# Shaping a minibinder against GrpE

GrpE is the nucleotide exchange factor that helps the bacterial chaperone DnaK release ADP. The target here comes from Sutterellaceae, and the sequence may cover just one domain.

Target sequence: MPSEQQLTKAIINMAVEAWHFKEAFEQMIAKAKPEDQVRYRNQLKWSLQRTKEALATAGLHVADIPEGMPFNPSLKITAVNMDEFEPGDDIVIEQVLEPTILTADNRIAHIGSATLATAAEFNATSEPA

The starting minibinder, 63 residues long: NEEDEEIKKILKEMIKELEEEAKEKGKETDIIKMMIEYMKKVLKEGRFVLVLLFIPAVQNMLN

Predicted starting complex, target first:
């Protein structure tokens, strides 16, 4: 029989892969016709709902660290390019590469990773044409 | 290893069946083609859970 530790590791792995599923599906939806995107986002929401509920029952959730969020060192995520910046730079989360998984009391079960950018760089690349 | 290769074989066949169903039903939309190609890619990487999450999403779109 698997140990409690083995089951927790498996559930964390499922949470990480569900995050990747959401991210990949969202990128594909963004390339679809605008009139179809709402329907596809509703399908994605439905596909993820039961996974989110199962994780919550296991006492786990994905940290809410959106791209564009102001970065500070207390964020529970590893910044892979922190040394590229100077003191006083206005820094944001550019891209989440791996999600952070938290317990119900917000302790780190799995540390994720992200790239950083200055707010100016991020806004320039994310502005609509 | 032996189990991983058997799982890959099963999932590869399921993806092939979805691809054939999309063609048969005339539902080879851009998003379905992107999802199928992504599943093939991540299956080669051994990311079985990710493939298993995409399969019902594609099945739902083909209905």
């Amino acid at each position: 029989m698997p140990s409690e530790q083995q089951l927790t590791k498996a559930i964390i792995n499922m949470a990480v892969e569900a995050w990747h599923f959401k991210e990949a599906f969202e990128q594909m939806i963004a390339k679809a016709k605008p009139e179809d995107q709402v329907r596809y986002r509703n399908q994605l929401k439905w596909s993820l709902q039961r996974t989110k509920e199962a994780l919550a029952t296991a006492g786990l959730h994905v940290a809410d660290i959106p791209e564009g969020m102001p970065f500070n060192p207390s964020l529970k995520i590893t910044a892979v390019n922190m040394d590229e910046f100077e003191p006083g730079d206005d820094i944001v989360i550019e891209q989440v590469l791996e999600p952070t998984i938290l317990t119900a009391d917000n302790r780190i079960a799995h540390i994720g990773s992200a790239t950083l950018a200055t707010a100016a760089e991020f806004n320039a690349t994310s502005e609509p044409a | 290893n032996e189990e991983d290769e058997e799982i890959k074989k099963i999932l590869k066949e399921m993806i092939k069946e979805l691809e054939e169903e999309a063609k048969e039903k005339g539902k080879e939309t851009d998003i379905i083609k992107m999802m199928i190609e992504y599943m093939k890619k991540v299956l080669k990487e051994g990311r079985f859970v990710l493939v298993l999450l995409f399969i019902p999403a594609v099945q739902n779109m083909l209905n």

The site is helical, with a hydrophobic patch formed by the target's F21, A24, F25 and M28. M14, E17 and H20 lie toward one end, and I29, K31, Y40 and Q43 toward the other. The binder covers it with helix 2, helix 3 and the loop between them.

Every structure and every verdict on binding here comes from computation, not experiment. Each design is made from the best one so far, called the working design, and compared with it.

## Helix 2, the loop and helix 3

The first design combines M34Q, M35V, R47K and V49L. On binder helix 2, M34 touches the target's M28 and K31, and M35 its F25 and M28. The loop's R47 forms a salt bridge with target E17, which V49 on helix 3 also touches. The combination ranks far worse. The binder can no longer be placed reliably, and no single replacement can be blamed.

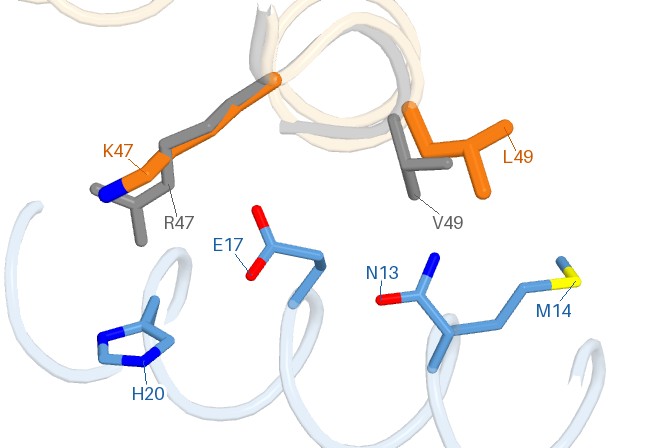
V49L and R47K laid onto the earlier pose, with old side chains gray, new ones orange, and target N13, M14, E17 and H20 blue. Each close-up shows one of several predicted models, with close polar atoms joined by dashes; the text goes by what most predictions agree on, which may be fewer bonds.

N60W replaces a helix 3 asparagine that only grazes the target's Q43. It ranks far worse. The tryptophan rests against Q43 and binder L53 gains contact with target E17, so the contacts do not explain the drop.

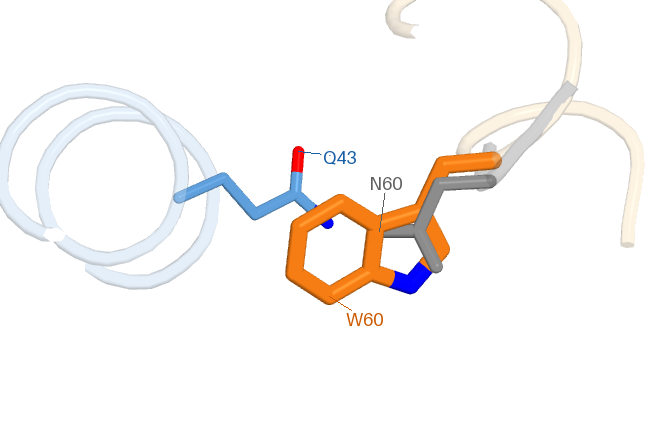
N60W beside the target's Q43.

A57M lengthens a small helix 3 side chain that touches target F21. This design ranks worse. Methionine reaches the target's F21, F25, Q43 and L44, and helix 2 gains contacts, but binder L50 loses target H20 and F21, and binder F54 loses A24. The added bulk may unseat its neighbors.

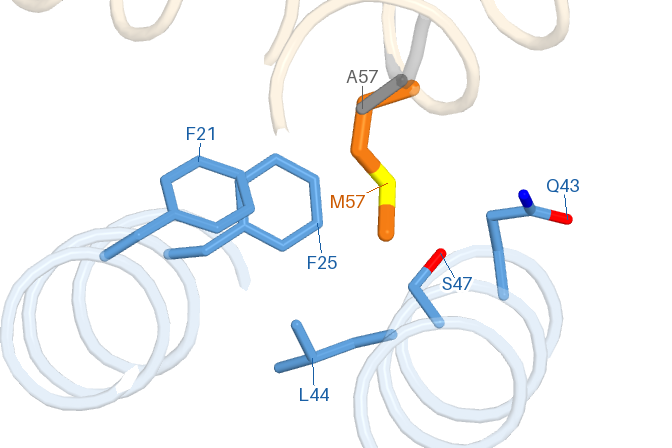
A57M with target F21, F25, Q43 and L44.

## Around the target's F21, F25 and M28

The binder's I31, on helix 2, sits against target M28, I29 and Y40. I31L, which moves a branch of the side chain, ranks far worse and leaves the binding arrangement uncertain. The two residues match in size and are similarly hydrophobic, so shape is the likely cause.

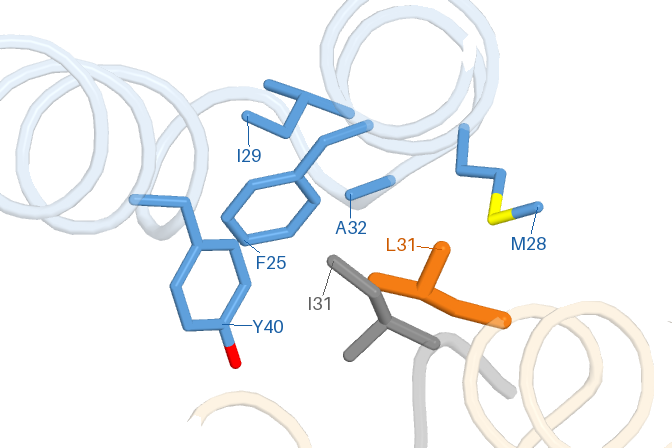
I31L among target F25, M28, I29 and Y40.

F54Y adds a hydroxyl to the helix 3 ring that lies on target F21, A24 and M28. The result ranks far worse, with no dependable placement of the binder. Burying a polar group without a hydrogen-bond partner is costly, and this spot may also lack room for it.

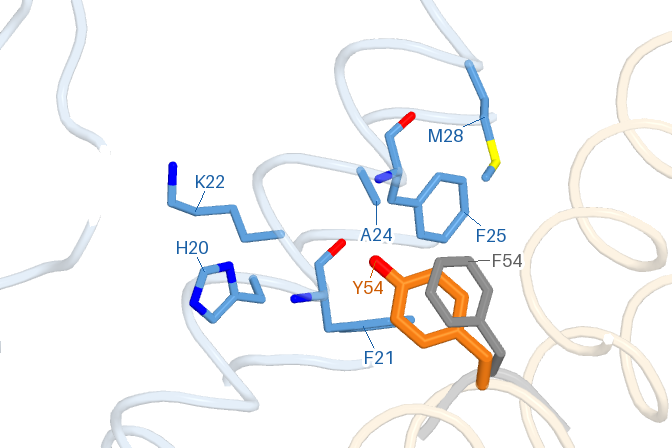
F54Y laid onto the earlier pose, near target F21, A24, F25 and M28.

A57L puts leucine in place of the alanine facing target F21, and ranks worse. Leucine touches the target's F21, F25 and Q43. Some contacts appear elsewhere, but binder L50 loses target H20, and binder F54 loses A24 and M28. As with methionine, bulk here seems to disturb helix 3 in this sequence.

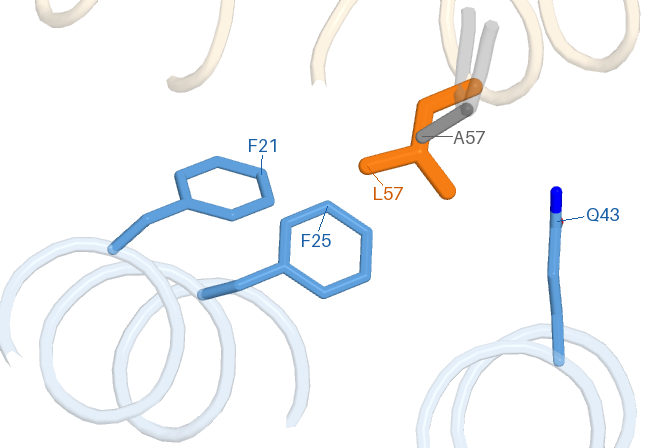
A57L facing target F21, F25 and Q43.

I31M offers an unbranched chain where isoleucine meets target M28, I29 and Y40. It ranks better and becomes the working design. Methionine keeps M28 and Y40 and trades I29 for F25, which binder F54 now touches too. Its flexibility probably lets it settle toward the aromatic center of the site.

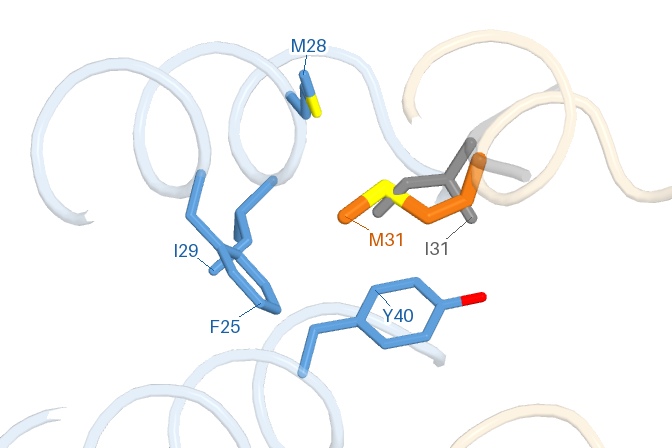
I31M with target F25, M28, I29 and Y40.

## Helix 3 along the target's M14 to F25

V49I adds one carbon to a binder valine that, in the working design, touches target M14 and E17. The design ranks far worse, and its position on the target becomes unclear. Space at the start of helix 3 may be tight.

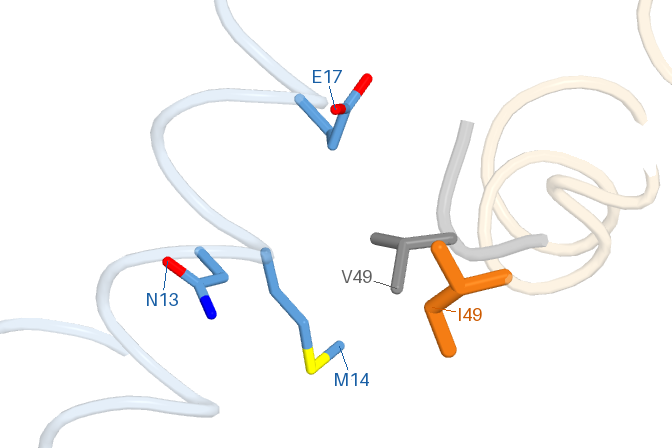
V49I near target N13, M14 and E17.

The next design makes four replacements: M31I, E45Q, L53Y and P56Q. Binder M31 touches target F25, M28 and Y40, and L53 on helix 3 touches A18 and F21. Neither E45 on helix 2 nor P56 on helix 3 makes lasting contact. Together they rank better, and all four carry forward, returning position 31 to isoleucine.

I31 again meets target M28, I29 and Y40, and neither glutamine holds a consistent contact. Y53 hydrogen-bonds to the backbone of target M14 and lies against E17, A18, F21 and T51, while binder L50 picks up E17. The tyrosine is a tempting explanation, but removing a proline could also steady helix 3, and this design cannot separate the effects.

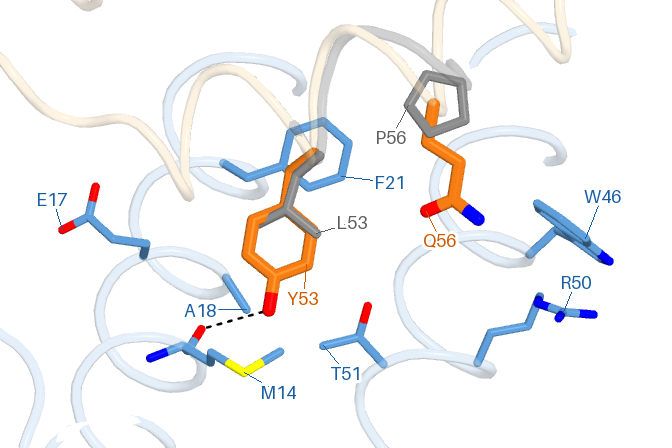
L53Y and P56Q with target M14, E17, A18, F21, W46, R50 and T51.

A57M is now made in this new background, again replacing the alanine against target F21. This time it ranks better and joins the working design. Methionine touches the target's F21, F25 and Q43, with no contacts lost elsewhere. The preceding replacements may let helix 3 accept the longer chain without displacing L50 and F54, which would explain why one replacement gives opposite outcomes.

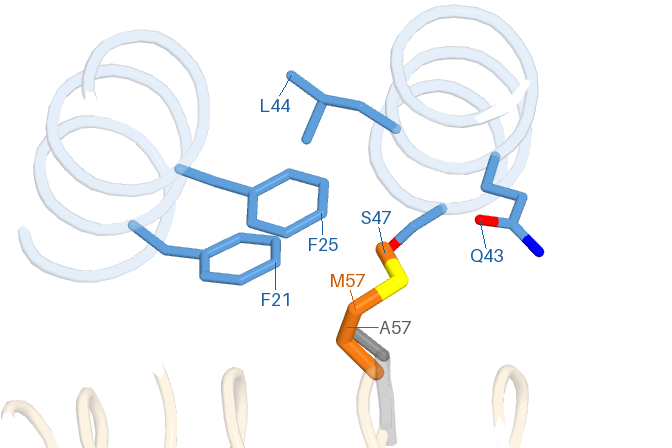
A57M beside target F21, F25, Q43, L44 and S47.

Binder F54 now spans target F21, A24, F25 and M28. With F54I, the design ranks far worse and has no trustworthy docked arrangement. A shorter chain, branched near the backbone, probably cannot cover the surface that the flat ring does.

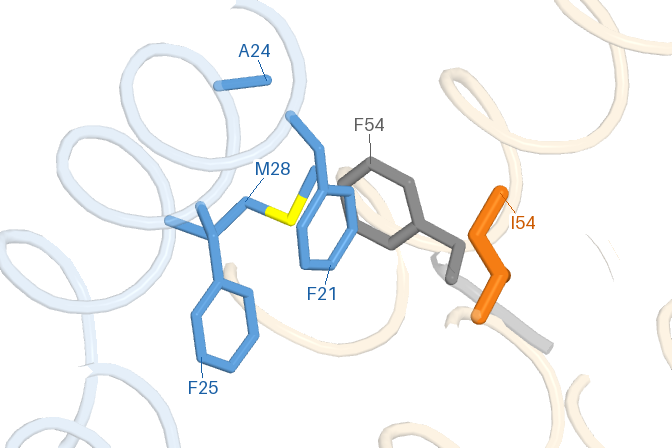
F54I with target F21, A24, F25 and M28.

Y53F removes the hydroxyl from the binder tyrosine that bonds to target M14's backbone and touches E17, A18 and F21. The ranking is essentially unchanged, so tyrosine stays. Phenylalanine loses the hydrogen bond but keeps the other contacts, suggesting that the ring does most of the work.

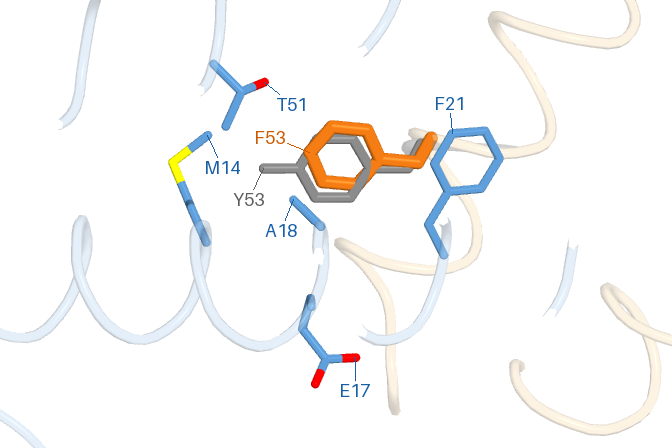
Y53F near target M14, E17, A18 and F21.

Y53Q exchanges that same tyrosine, with its backbone bond and ring contacts, for a flexible polar chain. This one ranks worse. Glutamine bonds to the backbone of target A18 and touches A18 and F21, but loses M14 and E17. A hydrogen bond apparently does not make up for the ring's broad surface.

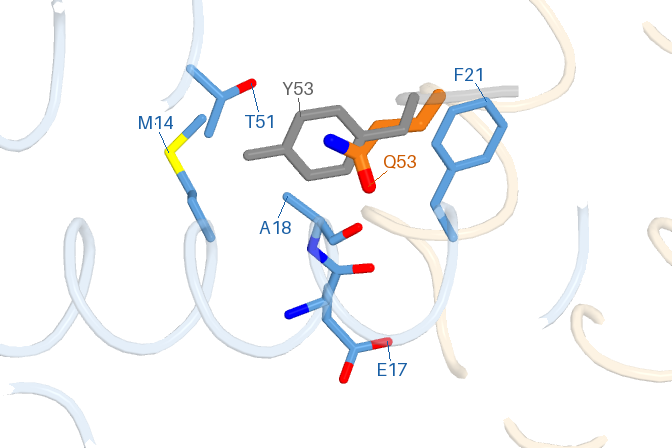
Y53Q near target M14, E17, A18 and F21.

## The hydrophobic patch and its flanks

M34W puts tryptophan where helix 2's methionine lies along target M28 and K31. It ranks far worse, and the model finds no convincing complex. The rigid double ring may be too bulky for a space that suits a slender chain.

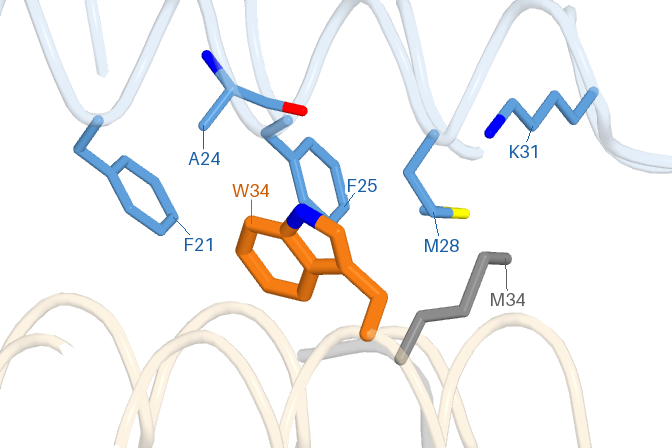
M34W with target A24, F25, M28 and K31.

R47P replaces the loop arginine that pairs with target E17. The design ranks far worse, leaving the binder's placement unresolved. Proline cannot form the salt bridge and also restricts the backbone, and either effect could matter.

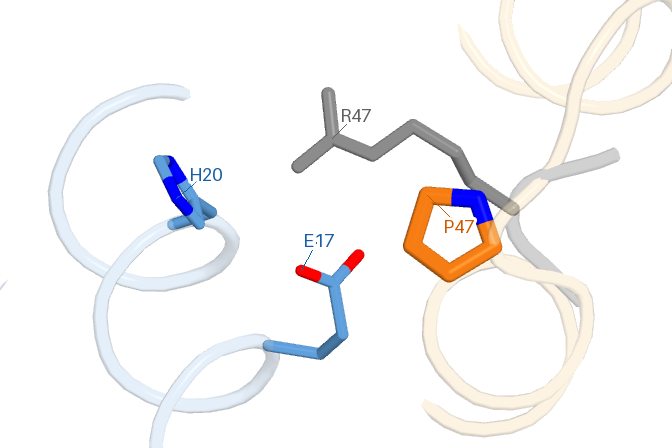
R47P laid onto the earlier pose, beside target E17 and H20.

I31F brings a ring to the binder position now touching target F25, M28, I29 and Y40. It ranks about level with the working design, which keeps isoleucine. Phenylalanine holds those contacts and adds target A32, while binder M61 gains F25 and Q43. However, binder M35 loses target M28 and binder F54 loses F25, so gains and losses may cancel.

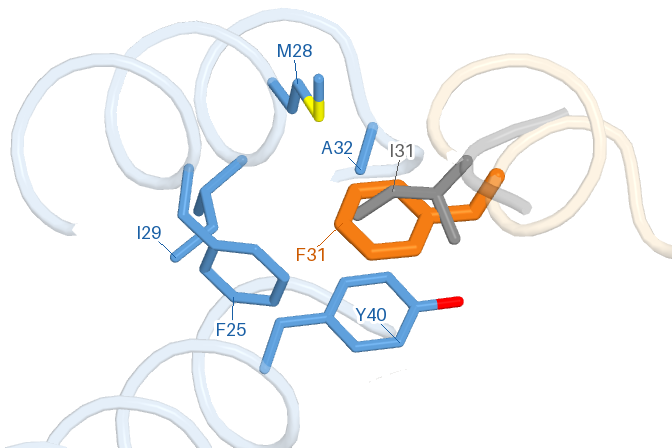
I31F among target F25, M28, I29, A32 and Y40.

On helix 2, M35 rests on target F25 and M28. The replacement M35L ranks far worse, with no reliable fit to inspect. Leucine is also hydrophobic, so methionine's reach or flexibility is probably what counts.

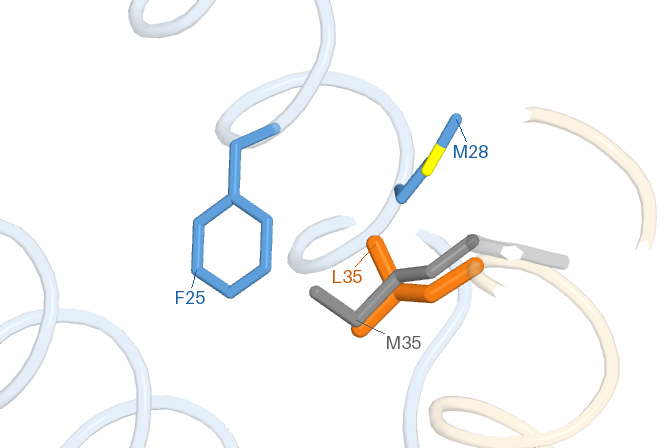
M35L against target F25 and M28.

F54L substitutes leucine for the binder ring covering target F21, A24, F25 and M28. It ranks far worse. Leucine retains only F21, although binder M61 gains target F25. The lost coverage supports the idea that this position needs a broad, nonpolar ring.

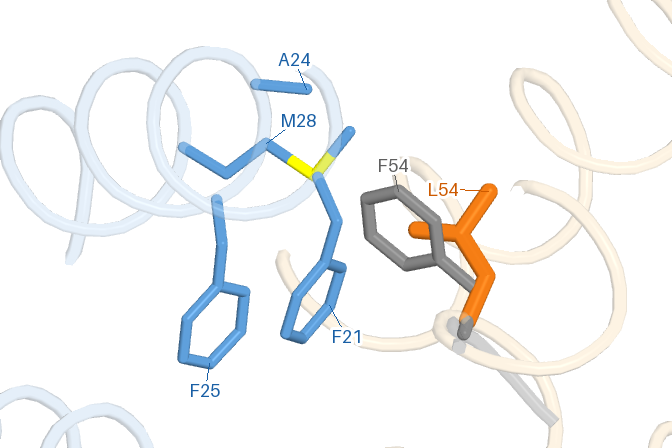
F54L with target F21, A24, F25 and M28.

## The whole interface

The best design carries E45Q, L53Y, P56Q and A57M. It ranks far better than the start, and its interface is predicted with confidence.

Its sequence: NEEDEEIKKILKEMIKELEEEAKEKGKETDIIKMMIEYMKKVLKQGRFVLVLYFIQMVQNMLN

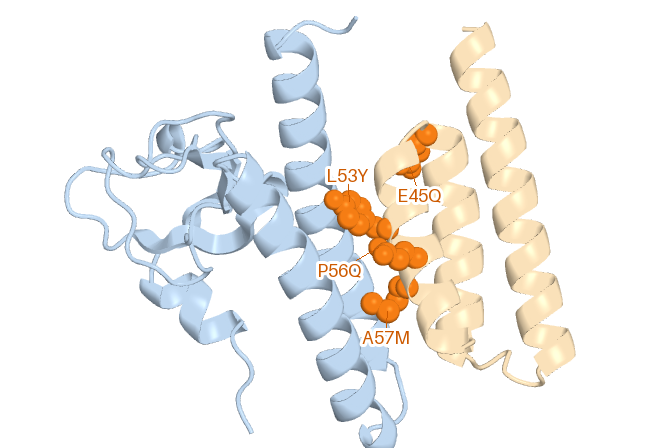
The final complex, with the target pale blue, the binder pale orange, and side chains that differ from the start as orange spheres.

The predictions favor a binder that closely covers the target's F21, A24, F25 and M28 with hydrophobic side chains. At the center, they prefer phenylalanine at binder position 54 over tyrosine, isoleucine or leucine. On helix 2, they favor flexible methionines at 34 and 35, alongside Y38, which touches target A24 and M28 but is never varied. Position 31 accepts isoleucine, methionine or phenylalanine, but not leucine.

Toward the target's E17, the favored binder keeps R47 for the salt bridge, a small valine at 49 and an aromatic ring at 53, whose hydroxyl appears optional. The unvaried L50 and M61 touch the target's H20 and F21, and its Y40, respectively. Methionine at 57 extends the interface to target F25 and Q43, but helps only in the background containing Q45, Y53 and Q56.

The predictions argue against tryptophan at binder positions 34 and 60, proline at 47 and glutamine at 53. They also warn against assuming that a conservative replacement is safe, since I31L, M35L, V49I and F54Y each rank far worse on their own.